Side-chain swaps in a minibinder against a DUF411 domain-containing protein

The target is a DUF411 domain-containing protein from a Gammaproteobacteria bacterium.

Target sequence: MKDRFILILIIGSLLSPTLTYAEFNISHKITVYKNPKCGCCKKWISYLKRKNYDVTTINSNNHSAYKKKFGVPARYASCHTAVIDGYVIEGHVTDRDIQRLLLLRPEGVTGITVPGMLVGTPGMEQGDRRQSYNVLSFDRQGNVKIFSRHKN

Starting binder, 90 residues: DFEEFFELFQSMQIFHQYVQDEIEDEDFDVEEIEEIMRAMMNRAKNNKELMRMLLEFLQKMYNILKERGASEEIEELFQKFIEELKKALQ

A model of the two together, with the target as the first chain:
Amino acid sequence: MKDRFILILIIGSLLSPTLTYAEFNISHKITVYKNPKCGCCKKWISYLKRKNYDVTTINSNNHSAYKKKFGVPARYASCHTAVIDGYVIEGHVTDRDIQRLLLLRPEGVTGITVPGMLVGTPGMEQGDRRQSYNVLSFDRQGNVKIFSRHKN
Amino acid sequence: DFEEFFELFQSMQIFHQYVQDEIEDEDFDVEEIEEIMRAMMNRAKNNKELMRMLLEFLQKMYNILKERGASEEIEELFQKFIEELKKALQ
Repeated sequence: MKDRFILILIIGSLLSPTLTYAEFNISHKITVYKNPKCGCCKKWISYLKRKNYDVTTINSNNHSAYKKKFGVPARYASCHTAVIDGYVIEGHVTDRDIQRLLLLRPEGVTGITVPGMLVGTPGMEQGDRRQSYNVLSFDRQGNVKIFSRHKN
Repeated sequence: DFEEFFELFQSMQIFHQYVQDEIEDEDFDVEEIEEIMRAMMNRAKNNKELMRMLLEFLQKMYNILKERGASEEIEELFQKFIEELKKALQ
């Protein structure tokens, strides 16, 4: 009867069995930095809201200063920068790739990026047209690695 | 440790959603799921109570996957990690 740690686990699930599942999965708080008039950025934010993210938007005409602050490599920048759970999300990244990042929590990774503005990414949809692309991870030194591949 | 507990618990909730979404999608990637499961195992590996929590979670996920007709590869992957946890807890 070594149930003291089991009681701790039960206390953790005393958020109720139904609340335990829903409460931790209800919202991911994400802050998005963008130019006020960026249309594709607004579409990406709408996509995140449909995926149940809790989005805070910070509009700035100097939003590129946030890219430098958060360590986005200039070569791999996109139209907007977001921060979630200490990770930087640059550009039109899918919900799936954000979830994978949070699940893996890879050592030394600052964030992930979809550089540029690619047709078929979230907020850049154009019918059934979709470009193939890679999502890149980056570290504090600006080194990049392929994080995921999107073949189309 | 309380912080480790909440991090693993949050990961289990994200993973549950991640796998549910992928069951309904033909692009399900077993190697990607294995990578994620290894990451969760590594976070639990030094704490037997975290390992017990993860074991119970994976057993529940396994039963759900069997009822929903998940591929044999996915079922075998879950069985592999469940057995690894059982051995570590002996």

All structures and binding outcomes here were predicted by computer, not measured.

The first mutant was H16Y, in helix 1 of the binder, where the histidine lay against target Y21. Its predicted effect on binding was essentially nil. The tyrosine met target L19 and F24 instead, and the binder settled differently, probably trading one set of contacts for a comparable one. The starting design remained the parent sequence.

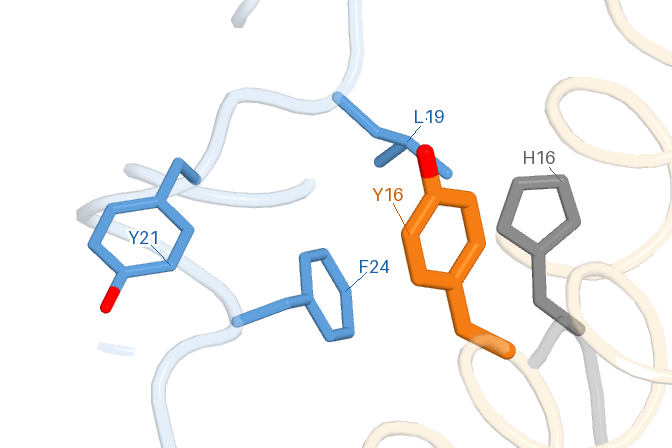
H16Y with target L19, Y21 and F24, showing the old side chain in gray, the new one in orange and target residues in blue. Here and below, any dashes link polar atoms that lie close in one sampled model; the text counts only contacts that most of the models share.

Next came Q10Y, also in helix 1, replacing a glutamine that only grazed target D85 and R105. This variant brought no predicted gain or loss and was not kept. The tyrosine reached target I26 and H28 and hydrogen-bonded to the latter, but the binder also moved. The contacts don't explain why the additions earned nothing.

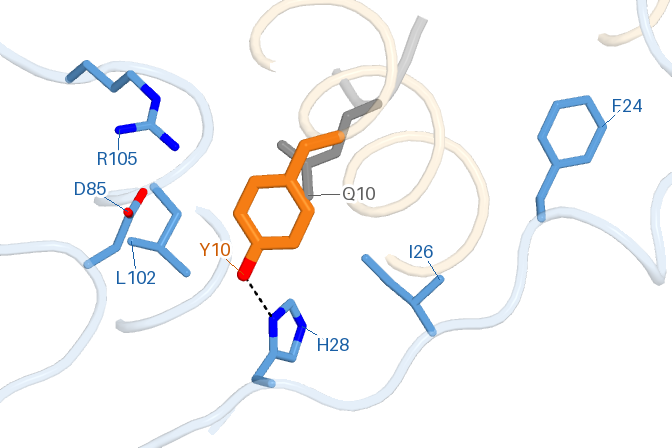
Q10Y with target residues including I26, H28, D85 and R105.

R43F replaced a helix 2 arginine that hydrogen-bonded to the backbone of target L103. The model had this mutant binding more loosely than the parent sequence. Phenylalanine found no lasting partner, and the binder shifted. Its ring cannot donate that hydrogen bond, which likely mattered in this background.

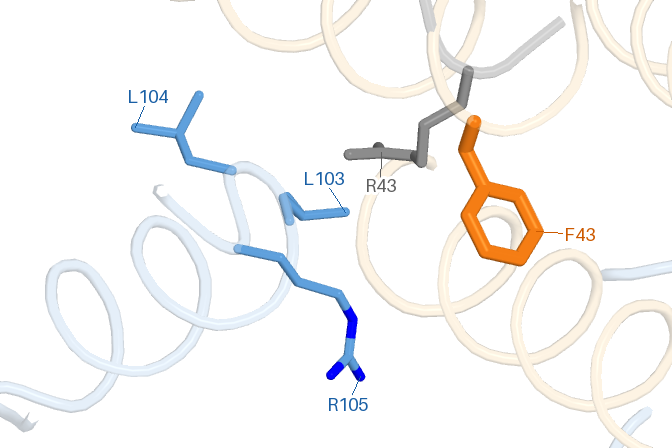
R43F with target L103, L104 and R105.

I36E changed a helix 2 isoleucine that rested on target L103 and L104. Modelled in complex, it looked like a weaker binder. The glutamate kept L103 and formed a salt bridge with target R96, but lost L104, while binder Y18 came away from target Q99 and R100. A charge is probably a poor substitute for a nonpolar group beside these leucines.

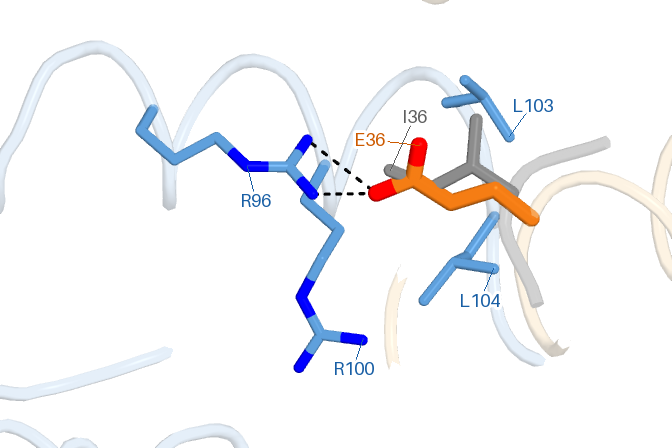
I36E with target R96, R100, L103 and L104.

A39W went one turn further along helix 2, where the alanine touched target L104. The predicted effect was strongly unfavorable. The model could not place the binder with confidence, so there were no contacts to interpret, though tryptophan may simply be too bulky here.

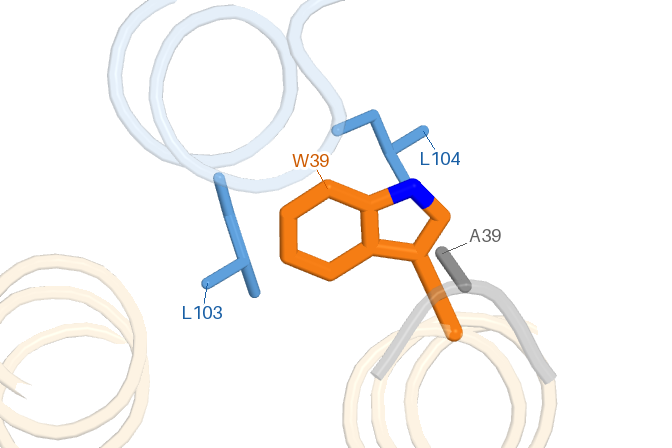
A39W with target L103 and L104.

E22Q neutralized a helix 1 glutamate that lay against target R96 and formed a salt bridge with it. This one was a keeper, predicted to bind better, and became the parent sequence. Glutamine still touched R96, and in the adjusted complex the backbone of binder D27 hydrogen-bonded to that arginine, while binder E32 lost its bridge to target R100. With several binder acids nearby, removing one may have eased charge crowding and let the loop approach.

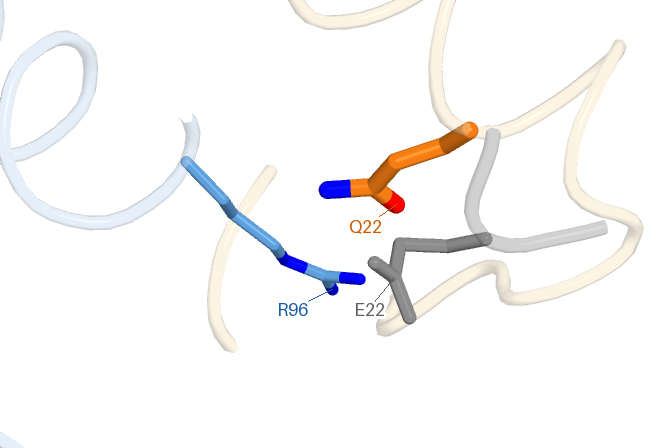
E22Q with target R96.

Y18M replaced a helix 1 tyrosine that stretched across target R96, Q99, R100 and L103. Predicted binding was much looser than for the new parent sequence. Methionine held on to Q99, R100 and L103 but lost R96, and the return of binder E32's bridge to target R100 did not compensate. A flexible chain probably cannot cover this patch as tyrosine's flat ring does.

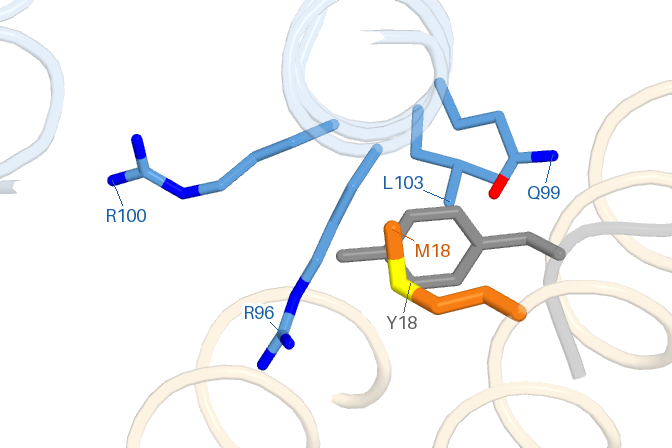
Y18M with target R96, Q99, R100 and L103.

E32Q+A39H made two swaps in helix 2. The glutamate had bridged to target R96 and leaned on R100, and the alanine had touched target L104. The double mutant appeared to be a stronger binder in the model and became the parent sequence. Q32 stayed against R100, and binder D25 took up a salt bridge with R96. H39 kept the L104 contact and hydrogen-bonded to its backbone, while binder R43 lost its bond to L103. Histidine, smaller than tryptophan, may have taken over as the backbone anchor, but neither swap was tested alone, so the credit can't be divided.

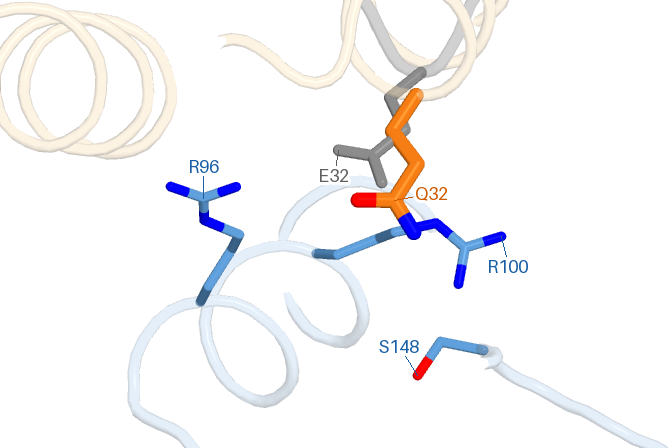
E32Q with target R96, R100 and S148.

F9I+Y18Q removed two aromatic rings from helix 1. In this parent sequence, F9 sat against target L14 and L15, while Y18 covered its usual patch and hydrogen-bonded to target Q99 through a backbone contact. The computed effect on binding was very unfavorable. The binder moved, I9 touched target F24 instead, and Q18 retained only target R96, bonding to its backbone. Lost nonpolar surface at either position could be responsible.

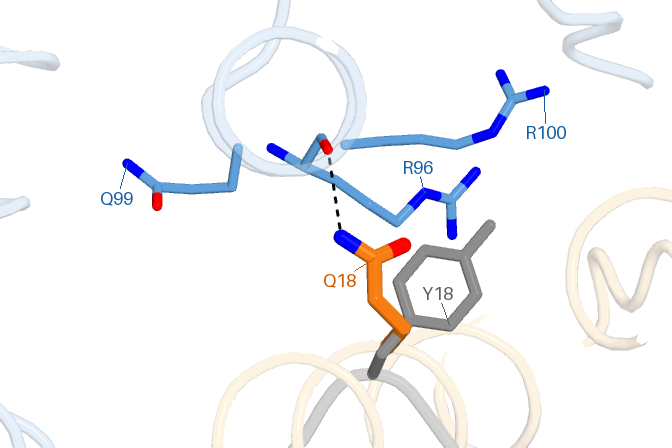
Y18Q with target R96, Q99 and R100, the old binder overlaid on the new pose.

Y18N changed only that tyrosine, with its hold on target R96, Q99, R100 and L103. It was dropped, being predicted to bind far worse. Asparagine reached only R96, and as the binder repositioned, its F9, I14 and H16 lost target L14, H28 and F24, respectively. A short amide probably cannot span the patch, and the disruption suggests that Y18 helps seat the whole helix.

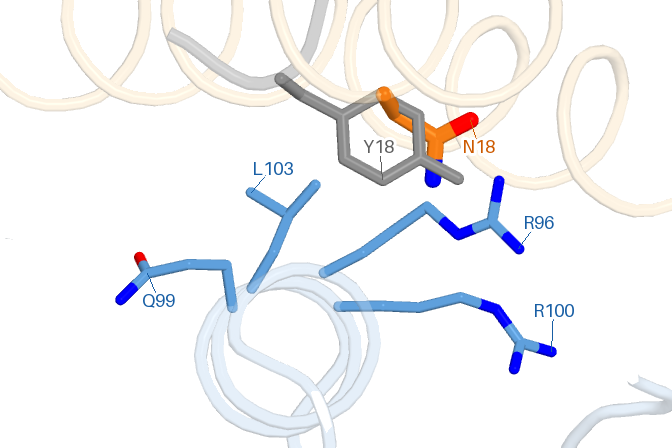
Y18N with target R96, Q99, R100 and L103.

I14V+E35Q paired a swap in helix 1 with one in helix 2. I14 had contacted target I26, H28, Q99 and L103, while E35 had bridged to target R100 and touched L104. The model expected much looser binding. Valine, just one carbon smaller, reached only L103, and Q35 kept L104 but held R100 by a hydrogen bond in place of the salt bridge. The cost could have come from poorer filling, the missing charge, or both.

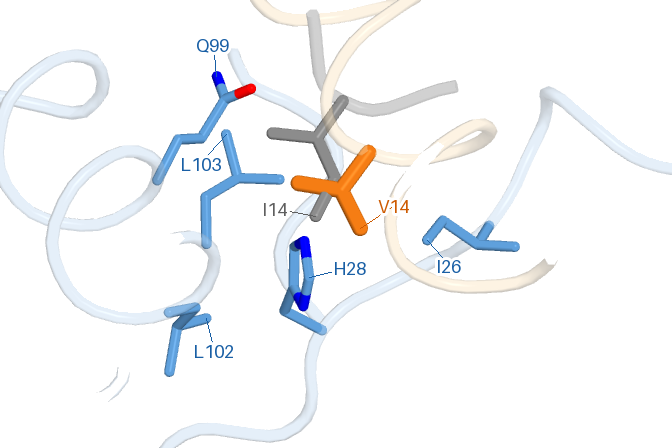
I14V with target I26, H28, Q99, L102 and L103.

F15L+Y18W combined two helix 1 swaps. F15 had only brushed target L103, whereas Y18 ran from target R96 to L103. As modelled, this was a far weaker binder. No reliable bound arrangement emerged, so contacts could not show which swap was at fault.

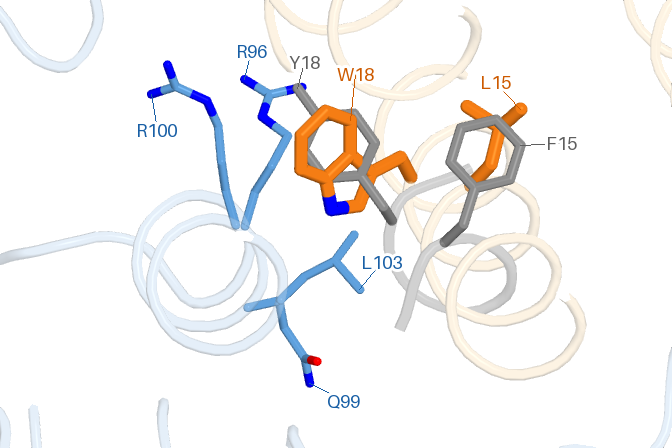
F15L+Y18W with target R96, Q99, R100 and L103.

Y18W was then tried alone, again replacing the ring that covered target R96, Q99, R100 and L103. Its predicted effect was heavily unfavorable, so F15L was not needed for a large loss. Tryptophan touched R96 and R100 and bonded to the R96 backbone, but missed Q99 and L103, and the binder was displaced. Aromatic character alone seemed insufficient. Every replacement here lost part of the patch, which points to tyrosine's particular size and shape.

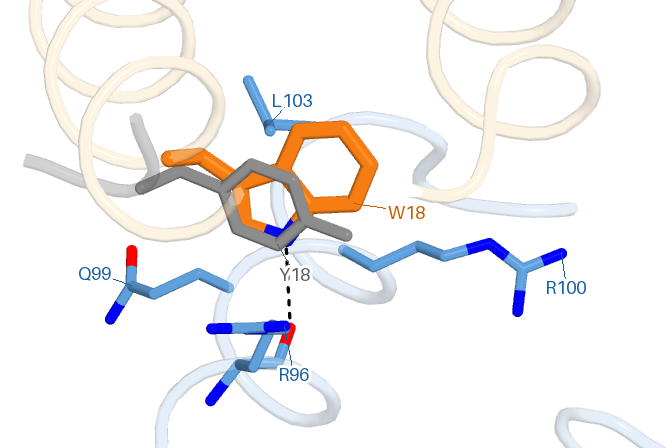
Y18W with target R96, Q99, R100 and L103.

M51A trimmed a helix 3 methionine that had no consistent contact with the target. The prediction showed neither gain nor loss, and the parent sequence stayed. Alanine made no steady contact either, the likely reason for the indifference. Nearby, binder M53 let go of target I11 without evident cost.

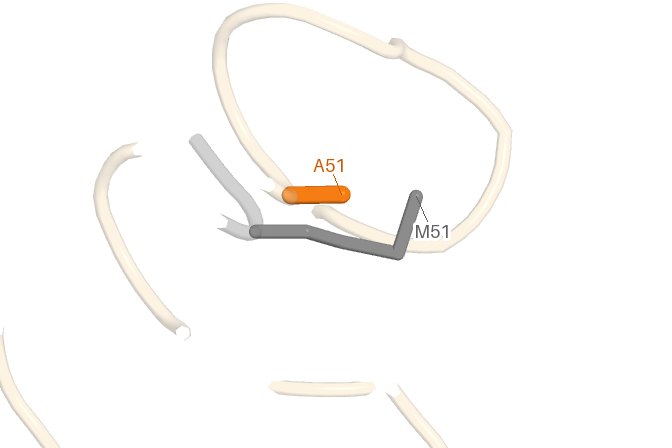
M51A, with no target residue close enough to be drawn.

Q17S+I36V shortened a helix 1 glutamine that skimmed target N25 and Q99, along with the helix 2 isoleucine resting on target L103. It was predicted to bind about like the parent sequence and was not adopted. Serine hydrogen-bonded to Q99, and valine touched both L103 and L104. Unlike glutamate, valine kept position 36 nonpolar, which may explain the tolerance, although the two swaps could have offset each other.

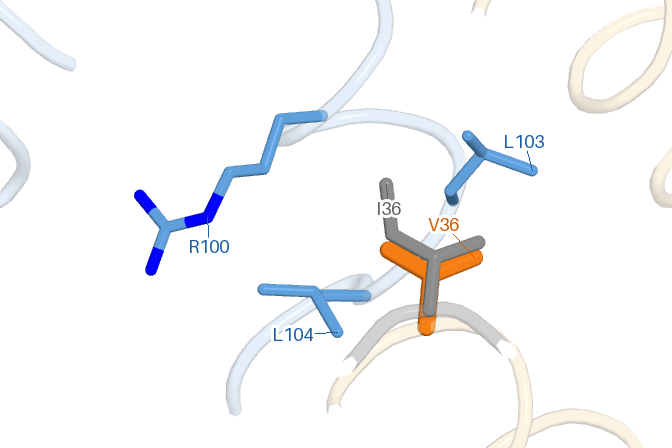
I36V with target R100, L103 and L104.

The best design overall was E22Q+E32Q+A39H, with a confidently modelled interface and far better predicted binding than the starting design.

Final sequence: DFEEFFELFQSMQIFHQYVQDQIEDEDFDVEQIEEIMRHMMNRAKNNKELMRMLLEFLQKMYNILKERGASEEIEELFQKFIEELKKALQ

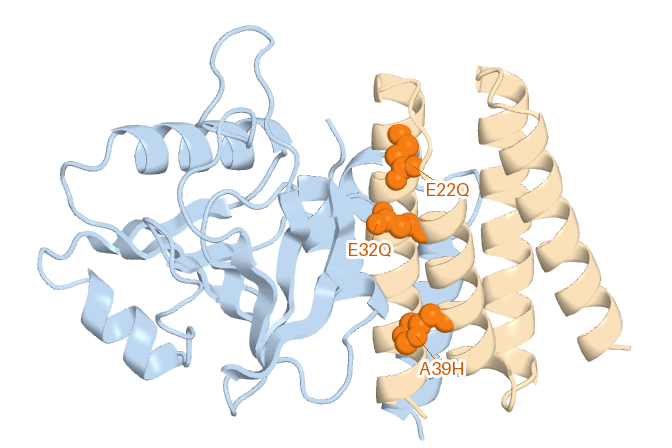
The whole final complex, with the target in pale blue, the binder in pale orange and the side chains that differ from the start as orange spheres.

For this target, the predictions favor a binder that covers the helical face carrying R96, Q99, R100, L103 and L104. The clearest requirement is tyrosine at binder position 18, where smaller, more flexible and larger side chains all fared far worse. Position 36 suits a branched nonpolar residue against the leucines. Isoleucine at 14, reaching target I26 and H28, and phenylalanine at 9, against target L14 and L15, are worth retaining, though both were changed only in double mutants.

Around the target's arginines, the predictions favor well-placed acids over more of them. The best design had neutral glutamines at binder positions 22 and 32, with D25 and D27 pairing with target R96, and E35 with target R100. A hydrogen bond to the target backbone at L103 or L104 also appears useful, supplied by binder R43 at first and by H39 in the end. The swaps to avoid are replacements of Y18, an acid at 36, tryptophan at 39, and phenylalanine at 43 while that position provides the backbone bond.